# Side-chain requirements of a minibinder for a Leptospira MazG domain

An isoleucine on a target helix lies at the middle of the site, where side chains from two binder helices meet. The target is a MazG nucleotide pyrophosphohydrolase domain protein from Leptospira weilii, and the binder has 93 residues. Nothing here is measured in a laboratory: all structures and outcomes are computed.

Target: MIPNEVFEKIILERIRQESLREEGKFKYTAATPCLREELKLSILVEEVGEVAKCLNESQHGTHALEKELIQIMAVCLAWLESDSFR

Starting binder: QFRNRNSLRLVVRYFARRLRRAAGQKDERAASRELRAIVDSALTYLGVIVGSEDPEAFREFESEARRALDSKDPREGMRRFRRALLEFLRRVA

The two are predicted to dock like this:
């Protein structure tokens, strides 16, 4: 069974990313209205690249890998919440 | 769990911020759509974080949140939902 702690981390990361957009640090998230699907994919692929980098370097400890996977999940959550599926 | 309470505060603050932004929208249909999106997300996120730890409080919150969506005036719906959020936070914090 997946711990509630993991789902909580995904939700908090989703909120963190959206707050960065609100602050102007990001132009958009995958939840941004009217965003092209290709741009949402680009956001996701960038995070997948961070996982690959993490695994290819000596910094592949459990915390680093978990952090990158949580970020991937938060992008997916934003995309599923977007106008693509409403 | 003290981390759980901090997470609860962060989630509630996030939705309060989204509500303020939605209340500033002049288009009533857009305001109504945003309110529905906020309620759906809040029920999901708060259900994950605290729903199993205080199911009665969550059920009461869910009932009030969904009644806010029944308001003909989305501004009244937003006020009711904000009150439900604050009552929920007060009860479980």

Each round mutates the parent sequence, meaning the best binder so far. Residues belong to the binder unless assigned to the target.

## 1. Arg17Pro

Arg17, in helix 1, hydrogen-bonds to target Ser19 and forms a salt bridge with target Glu22. Computationally, the binder carrying Arg17Pro binds far less favorably than the parent sequence. Proline rests against target Glu22 but makes neither polar bond, and other contacts disappear, including Val11 with target Ile15. Lost charge pairing and a distorted helix probably both contribute.

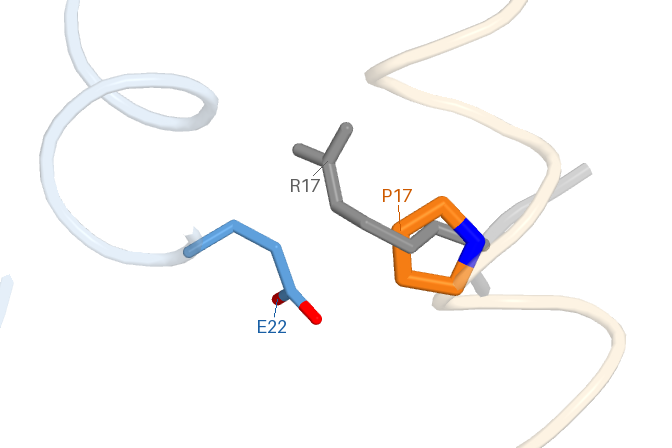
Arg17Pro near target Glu22, with the old binder overlaid on the new pose (old side chain gray, new orange, target residues blue). These views use one predicted model apiece and draw its polar contacts as dashes; the text goes by what most predictions agree on, which may be fewer bonds.

## 2. Arg3Ile + Ser7Pro + Arg17Asn

Arg3, in a loop, pairs with target Glu5. In helix 1, Ser7 hydrogen-bonds to target Glu8 and touches target Leu12, while Arg17 engages target Ser19 and Glu22. Relative to the parent sequence, this variant probably binds much worse. Ile3 has no stable partner, Pro7 keeps only the leucine contact, and Asn17 just grazes target Glu22. All three positions lose polar bonds, so no single mutation can be blamed.

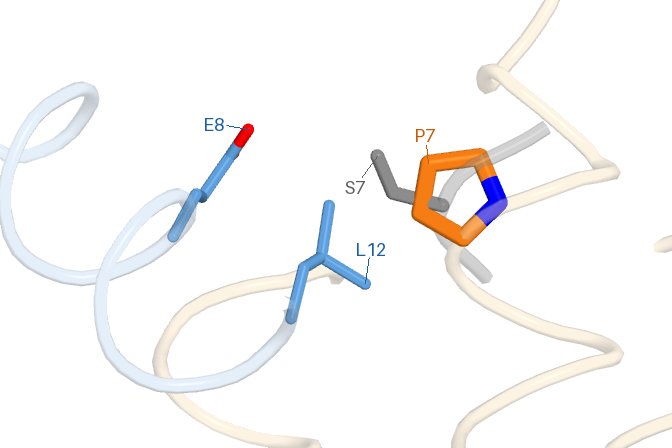
Ser7Pro with target Glu8 and Leu12.

## 3. Leu10Ile

Leu10, in helix 1, lies against target Leu12. With Leu10Ile, predicted binding comes out stronger than for the parent sequence, and the mutation is carried forward. Isoleucine keeps that contact, although the Arg3 salt bridge to target Glu5 is lost. Its branched shape may suit this hydrophobic surface better, but the contacts do not establish why.

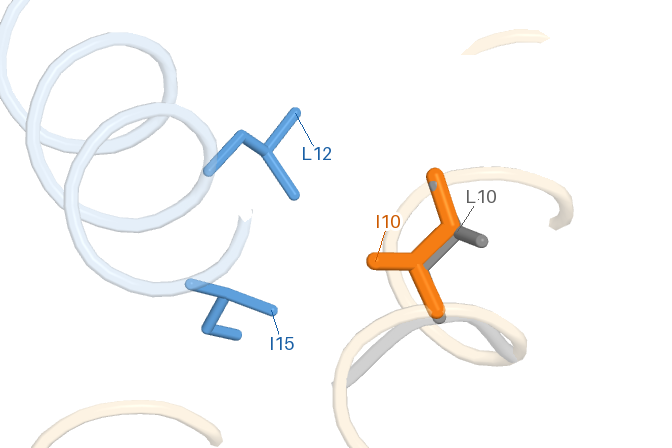
Leu10Ile with target Leu12 and Ile15.

## 4. Glu60Asp

Glu60, in helix 3, has no lasting contact with the target. The Glu60Asp variant is likely to bind about as well as the parent sequence, which stays in place. Aspartate is also clear of the target, so shortening this acidic side chain presumably leaves the interface undisturbed.

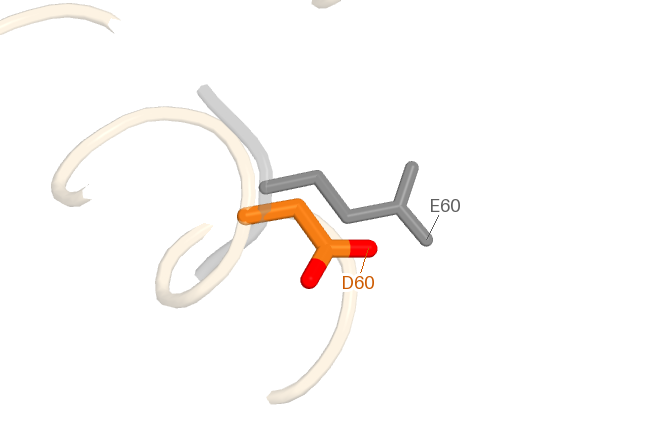
Glu60Asp, with no target residue near enough to draw.

## 5. Ser41Asp

Ser41, in helix 2, only brushes target Glu81. The models suggest that Ser41Asp is favorable to binding, and it joins the parent sequence. Aspartate forms a salt bridge with Arg86, the target's C-terminal residue, and also lies against target Glu81. The new ion pair apparently outweighs the repulsion between the two acids.

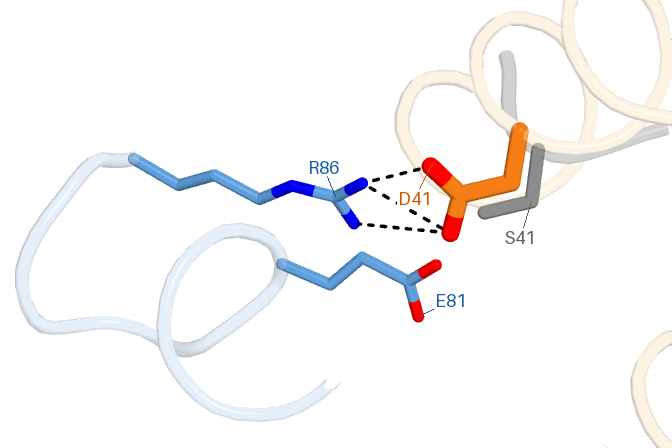
Ser41Asp with target Glu81 and Arg86.

## 6. Arg33Lys + Ala37Asn + Asp40Glu

All three positions are in helix 2. Arg33 and Asp40 have no regular target partner, and Ala37 grazes target Arg86. Computationally, the triple mutant binds more favorably than the parent sequence and replaces it. Asn37 settles against target Arg86, while Lys33 and Glu40 touch it lightly. A fuller polar surface around that arginine may explain the gain, which this round cannot assign to any one mutation.

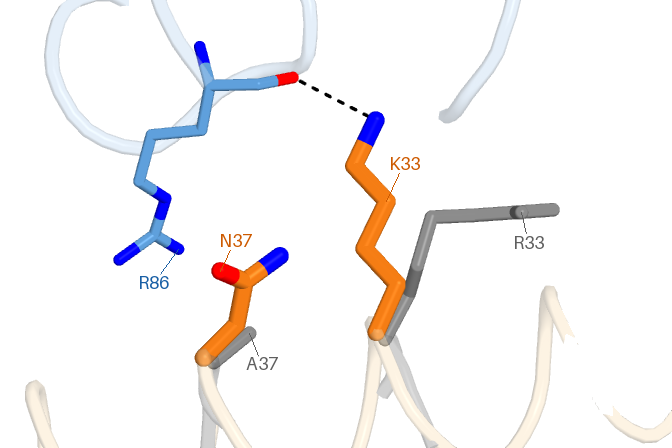
Ala37Asn and Arg33Lys with target Arg86.

## 7. Arg21His

Binder Arg21, in helix 1, pairs with target Glu22 but also approaches the like-charged target Arg21. Relative to the parent sequence, Arg21His probably binds about the same, and it is not kept. Histidine holds no consistent target contact. Removing an attraction and a repulsion together may leave little net change.

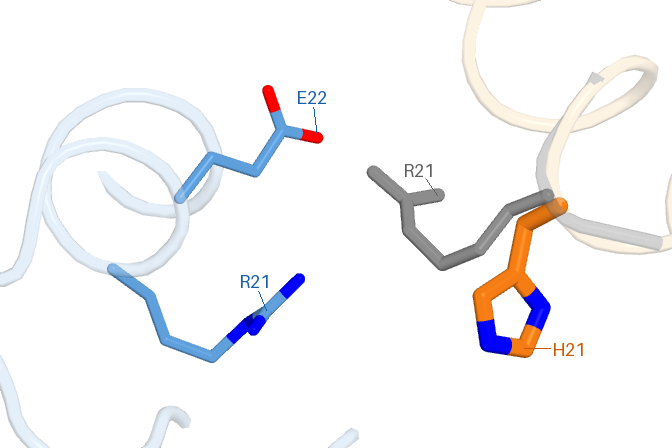
Binder Arg21His with target Arg21 and Glu22.

## 8. Ile10Thr + Lys33Ala + Asp41Ile

In the current parent sequence, Ile10 contacts target Leu12 and Ile15, Lys33 skims target Arg86, and Asp41 pairs with that arginine beside target Glu81. With these three mutations, computed binding comes out far weaker. Thr10 reaches only target Leu12, Ala33 loses contact, and Ile41 meets target Glu81 without the salt bridge. Asn37 gains a hydrogen bond to target Arg86, but Tyr45 and Ile49 lose packing against target Glu81 and Glu8, respectively. Reduced hydrophobic cover and the missing ion pair are both plausible causes.

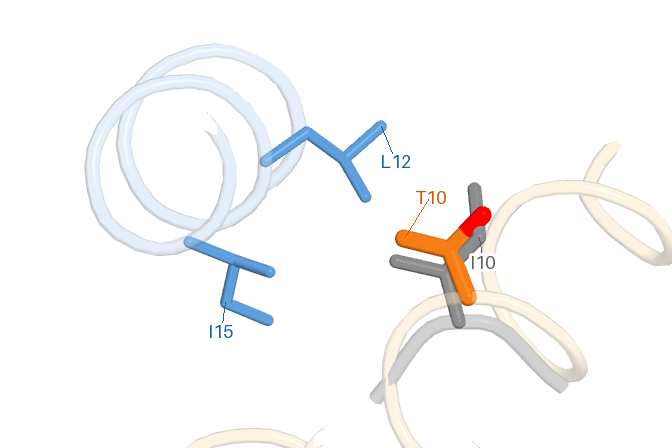
Ile10Thr with target Leu12 and Ile15.

## 9. Asn4Val

Asn4, in the loop before helix 1, makes marginal contact with target Glu8. The Asn4Val variant is likely to bind far less avidly than the parent sequence. Valine has no stable target contact, the binder shifts, and Ser7 comes away from target Leu12. So small an original contact hardly explains the drop; a branched, nonpolar residue may alter how the loop leads into the helix.

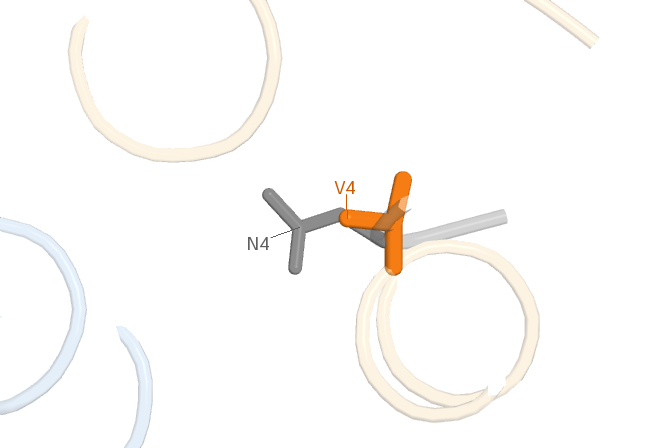
Asn4Val, with the old binder overlaid on the new pose and no target residue near enough to draw.

## 10. Tyr45Val

Tyr45, in helix 2, lies against target Ile11, Ile15, Leu77 and Glu81, and hydrogen-bonds to that glutamate. In the prediction, Tyr45Val is strongly unfavorable to binding. The variant cannot be placed reliably on the target, so its contacts are unknown. Valine is probably too short to span this patch, and it has no hydroxyl to offer the glutamate.

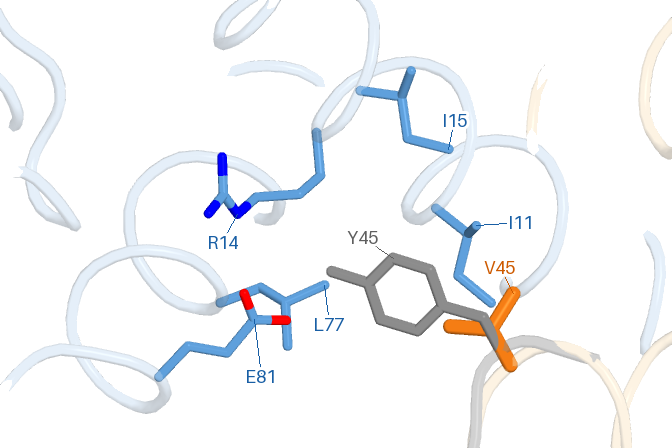
Tyr45Val overlaid on the earlier pose, with target Ile11, Arg14, Ile15, Leu77 and Glu81.

## 11. Tyr45Trp

The parent's Tyr45 sets its ring against the target's hydrophobic patch and its hydroxyl toward target Glu81. Computationally, the binder carrying Tyr45Trp binds far less favorably than the parent sequence. No dependable pose emerges. Tryptophan is aromatic but bulkier, with its hydrogen-bond donor placed differently, which suggests that the site needs tyrosine's particular geometry.

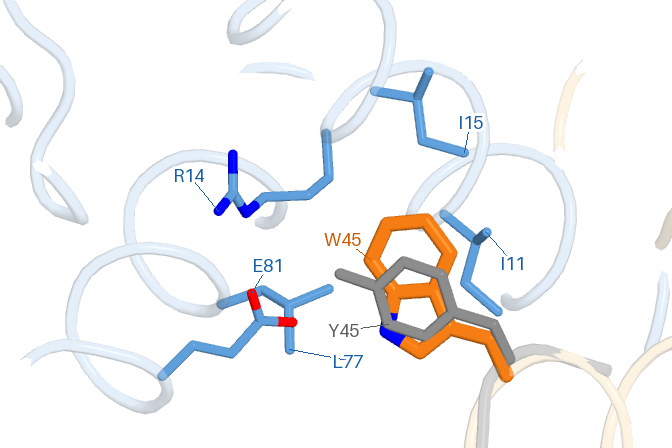
Tyr45Trp overlaid on the earlier pose, with target Ile11, Arg14, Ile15, Leu77 and Glu81.

## 12. Arg17His + Asp41Gln + Tyr45Glu

Arg17 and Asp41 form salt bridges with target Glu22 and Arg86, respectively, and Tyr45 covers the patch beside target Glu81. Relative to the parent sequence, this combination probably binds much worse. Its placement on the target is uncertain. The mutations could remove both ion pairs and bring an acid next to hydrophobic residues and another acid, but their effects cannot be separated.

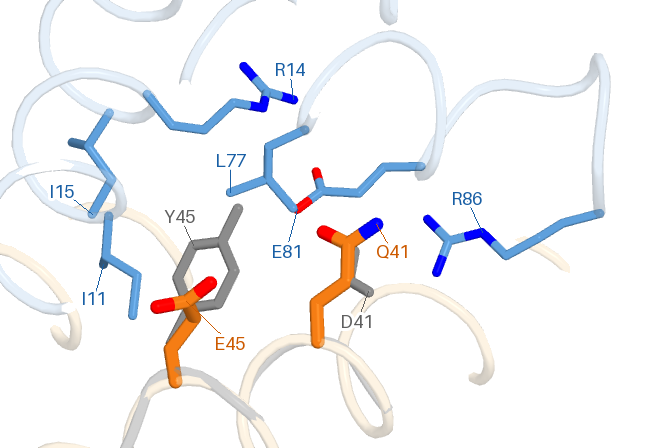
Tyr45Glu and Asp41Gln overlaid on the earlier pose, with target residues including Ile15, Glu81 and Arg86.

## 13. Asn4His

The loop residue Asn4 lightly touches target Glu8. With Asn4His, predicted binding comes out about equal to that of the parent sequence, which is retained. Histidine preserves the same faint contact. Unlike valine, it is polar and unbranched at the beta carbon, and either property may let the loop keep its arrangement.

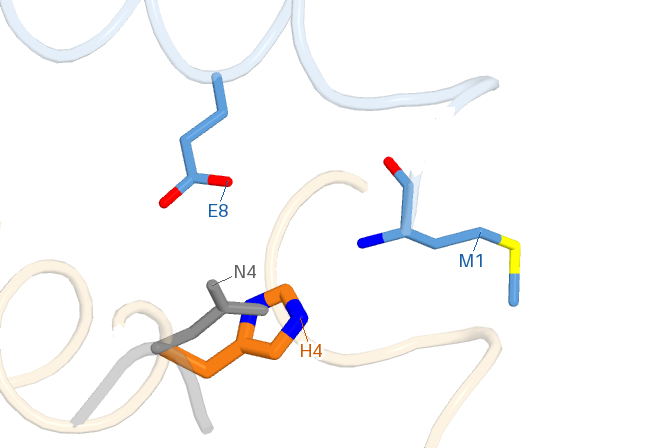
Asn4His with target Met1 and Glu8.

## 14. Tyr14Gln

Tyr14, in helix 1, rests on target Ile15 and Glu18. The Tyr14Gln variant is likely to bind far less avidly than the parent sequence. Glutamine still reaches target Ile15 but not Glu18, and Tyr45 loses its packing against target Glu81. The broad ring probably both covers the target helix and helps seat helix 2.

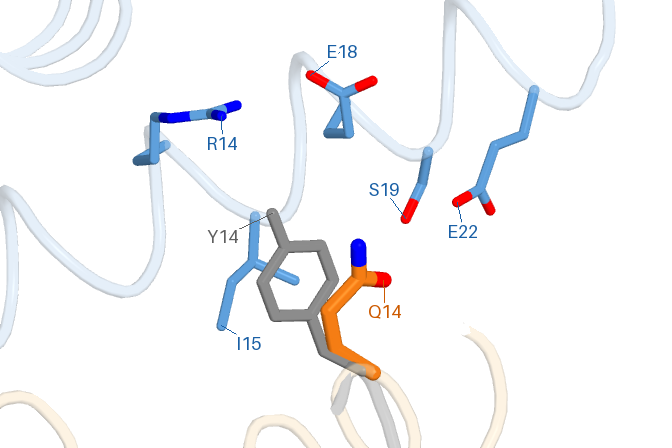
Tyr14Gln with target Arg14, Ile15, Glu18, Ser19 and Glu22.

## 15. Tyr45Arg

Tyr45 combines packing against target Ile11, Ile15 and Leu77 with a hydrogen bond to target Glu81. The computation indicates that Tyr45Arg is highly unfavorable to binding. The model settles on no trustworthy arrangement. Arginine could in principle pair with the glutamate, but a flexible, charged chain is probably a poor substitute for a ring on this largely hydrophobic surface.

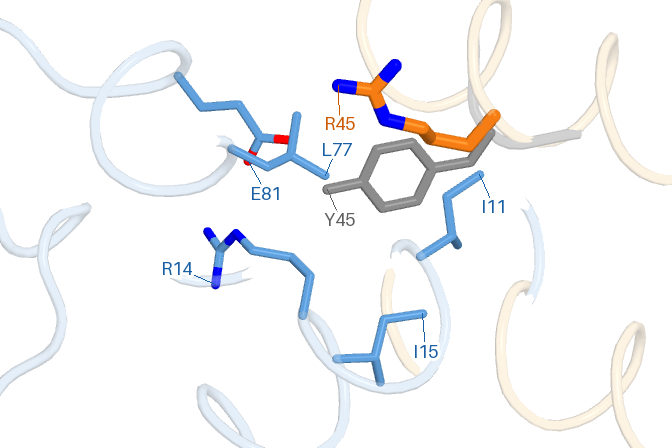
Tyr45Arg overlaid on the earlier pose, with target Ile11, Arg14, Ile15, Leu77 and Glu81.

## 16. Val11Gln + Arg17Glu + Lys33His

Val11, in helix 1, contacts target Ile15, Arg17 bonds to target Ser19 and Glu22, and Lys33 grazes target Arg86. Computationally, the triple mutant binds far less favorably than the parent sequence. It adopts a different pose, with Gln11 on target Phe7, Glu17 on target Ile15 and His33 on target Arg86. Charge reversal opposite target Glu22 and a polar residue at a hydrophobic contact could each disfavor the original pose.

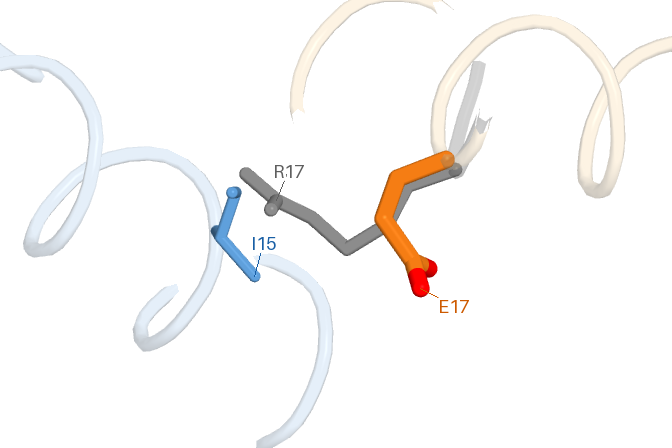
Arg17Glu with target Ile15, the old binder overlaid on the new pose.

## 17. Lys33Arg

Lys33, in helix 2, sits at the fringe of target Arg86. Relative to the parent sequence, Lys33Arg probably binds about the same, and lysine stays. The restored arginine makes no persistent contact. This reversal suggests that the gain in round 6 comes from Ala37Asn, Asp40Glu or both.

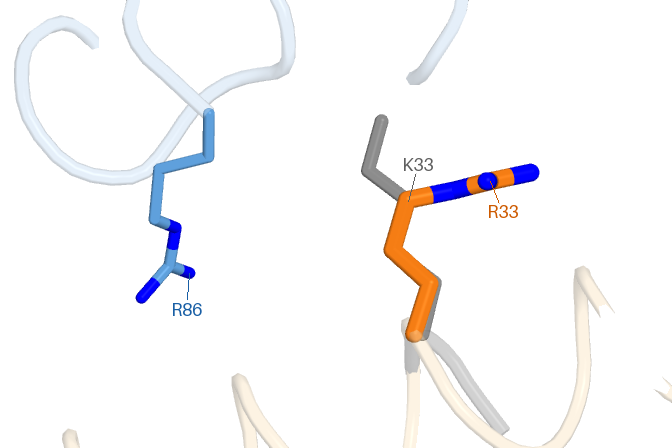
Lys33Arg with target Arg86.

## The resulting design

The best design is the round 6 sequence, carrying Leu10Ile + Arg33Lys + Ala37Asn + Asp40Glu + Ser41Asp. It has a confidently modelled interface and is predicted to bind far better than the starting binder.

Final binder: QFRNRNSLRIVVRYFARRLRRAAGQKDERAASKELRNIVEDALTYLGVIVGSEDPEAFREFESEARRALDSKDPREGMRRFRRALLEFLRRVA

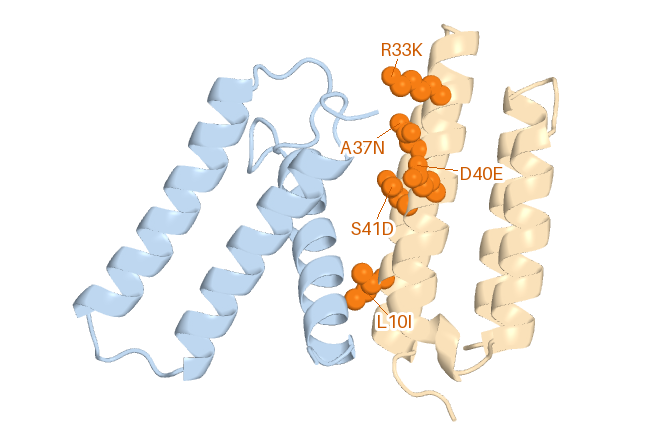
The final complex, with the target pale blue, the binder pale orange and side chains that differ from the start as orange spheres.

## What the target wants from a binder

The predictions favor two tyrosines around target Ile15. Tyr45 also covers target Ile11 and Leu77 and hydrogen-bonds to target Glu81, and no tested replacement preserves a reliable pose. Tyr14 extends the packing to target Glu18. Branched hydrophobic residues surround them: Ile10, preferred over leucine, on target Leu12 and Ile15, Val11 on target Ile15, and Val48, never varied, on target Phe7 and Ile11.

At the edges, the predictions favor complementary polar groups: Arg17 for target Ser19 and Glu22, and Asp41 for target Arg86, with Asn37 and Glu40 nearby. Ser7 supplies a hydrogen bond to target Glu8, although it is not tested alone. Positions 21, 33 and 60 tolerate histidine, arginine and aspartate, respectively, and position 4 accepts asparagine or histidine.

The models argue against replacing either tyrosine, placing proline at position 17 or placing valine at position 4. On the weaker evidence of combined mutations, they also disfavor polar residues at positions 10 and 11 and the removal of the charges at positions 17 and 41.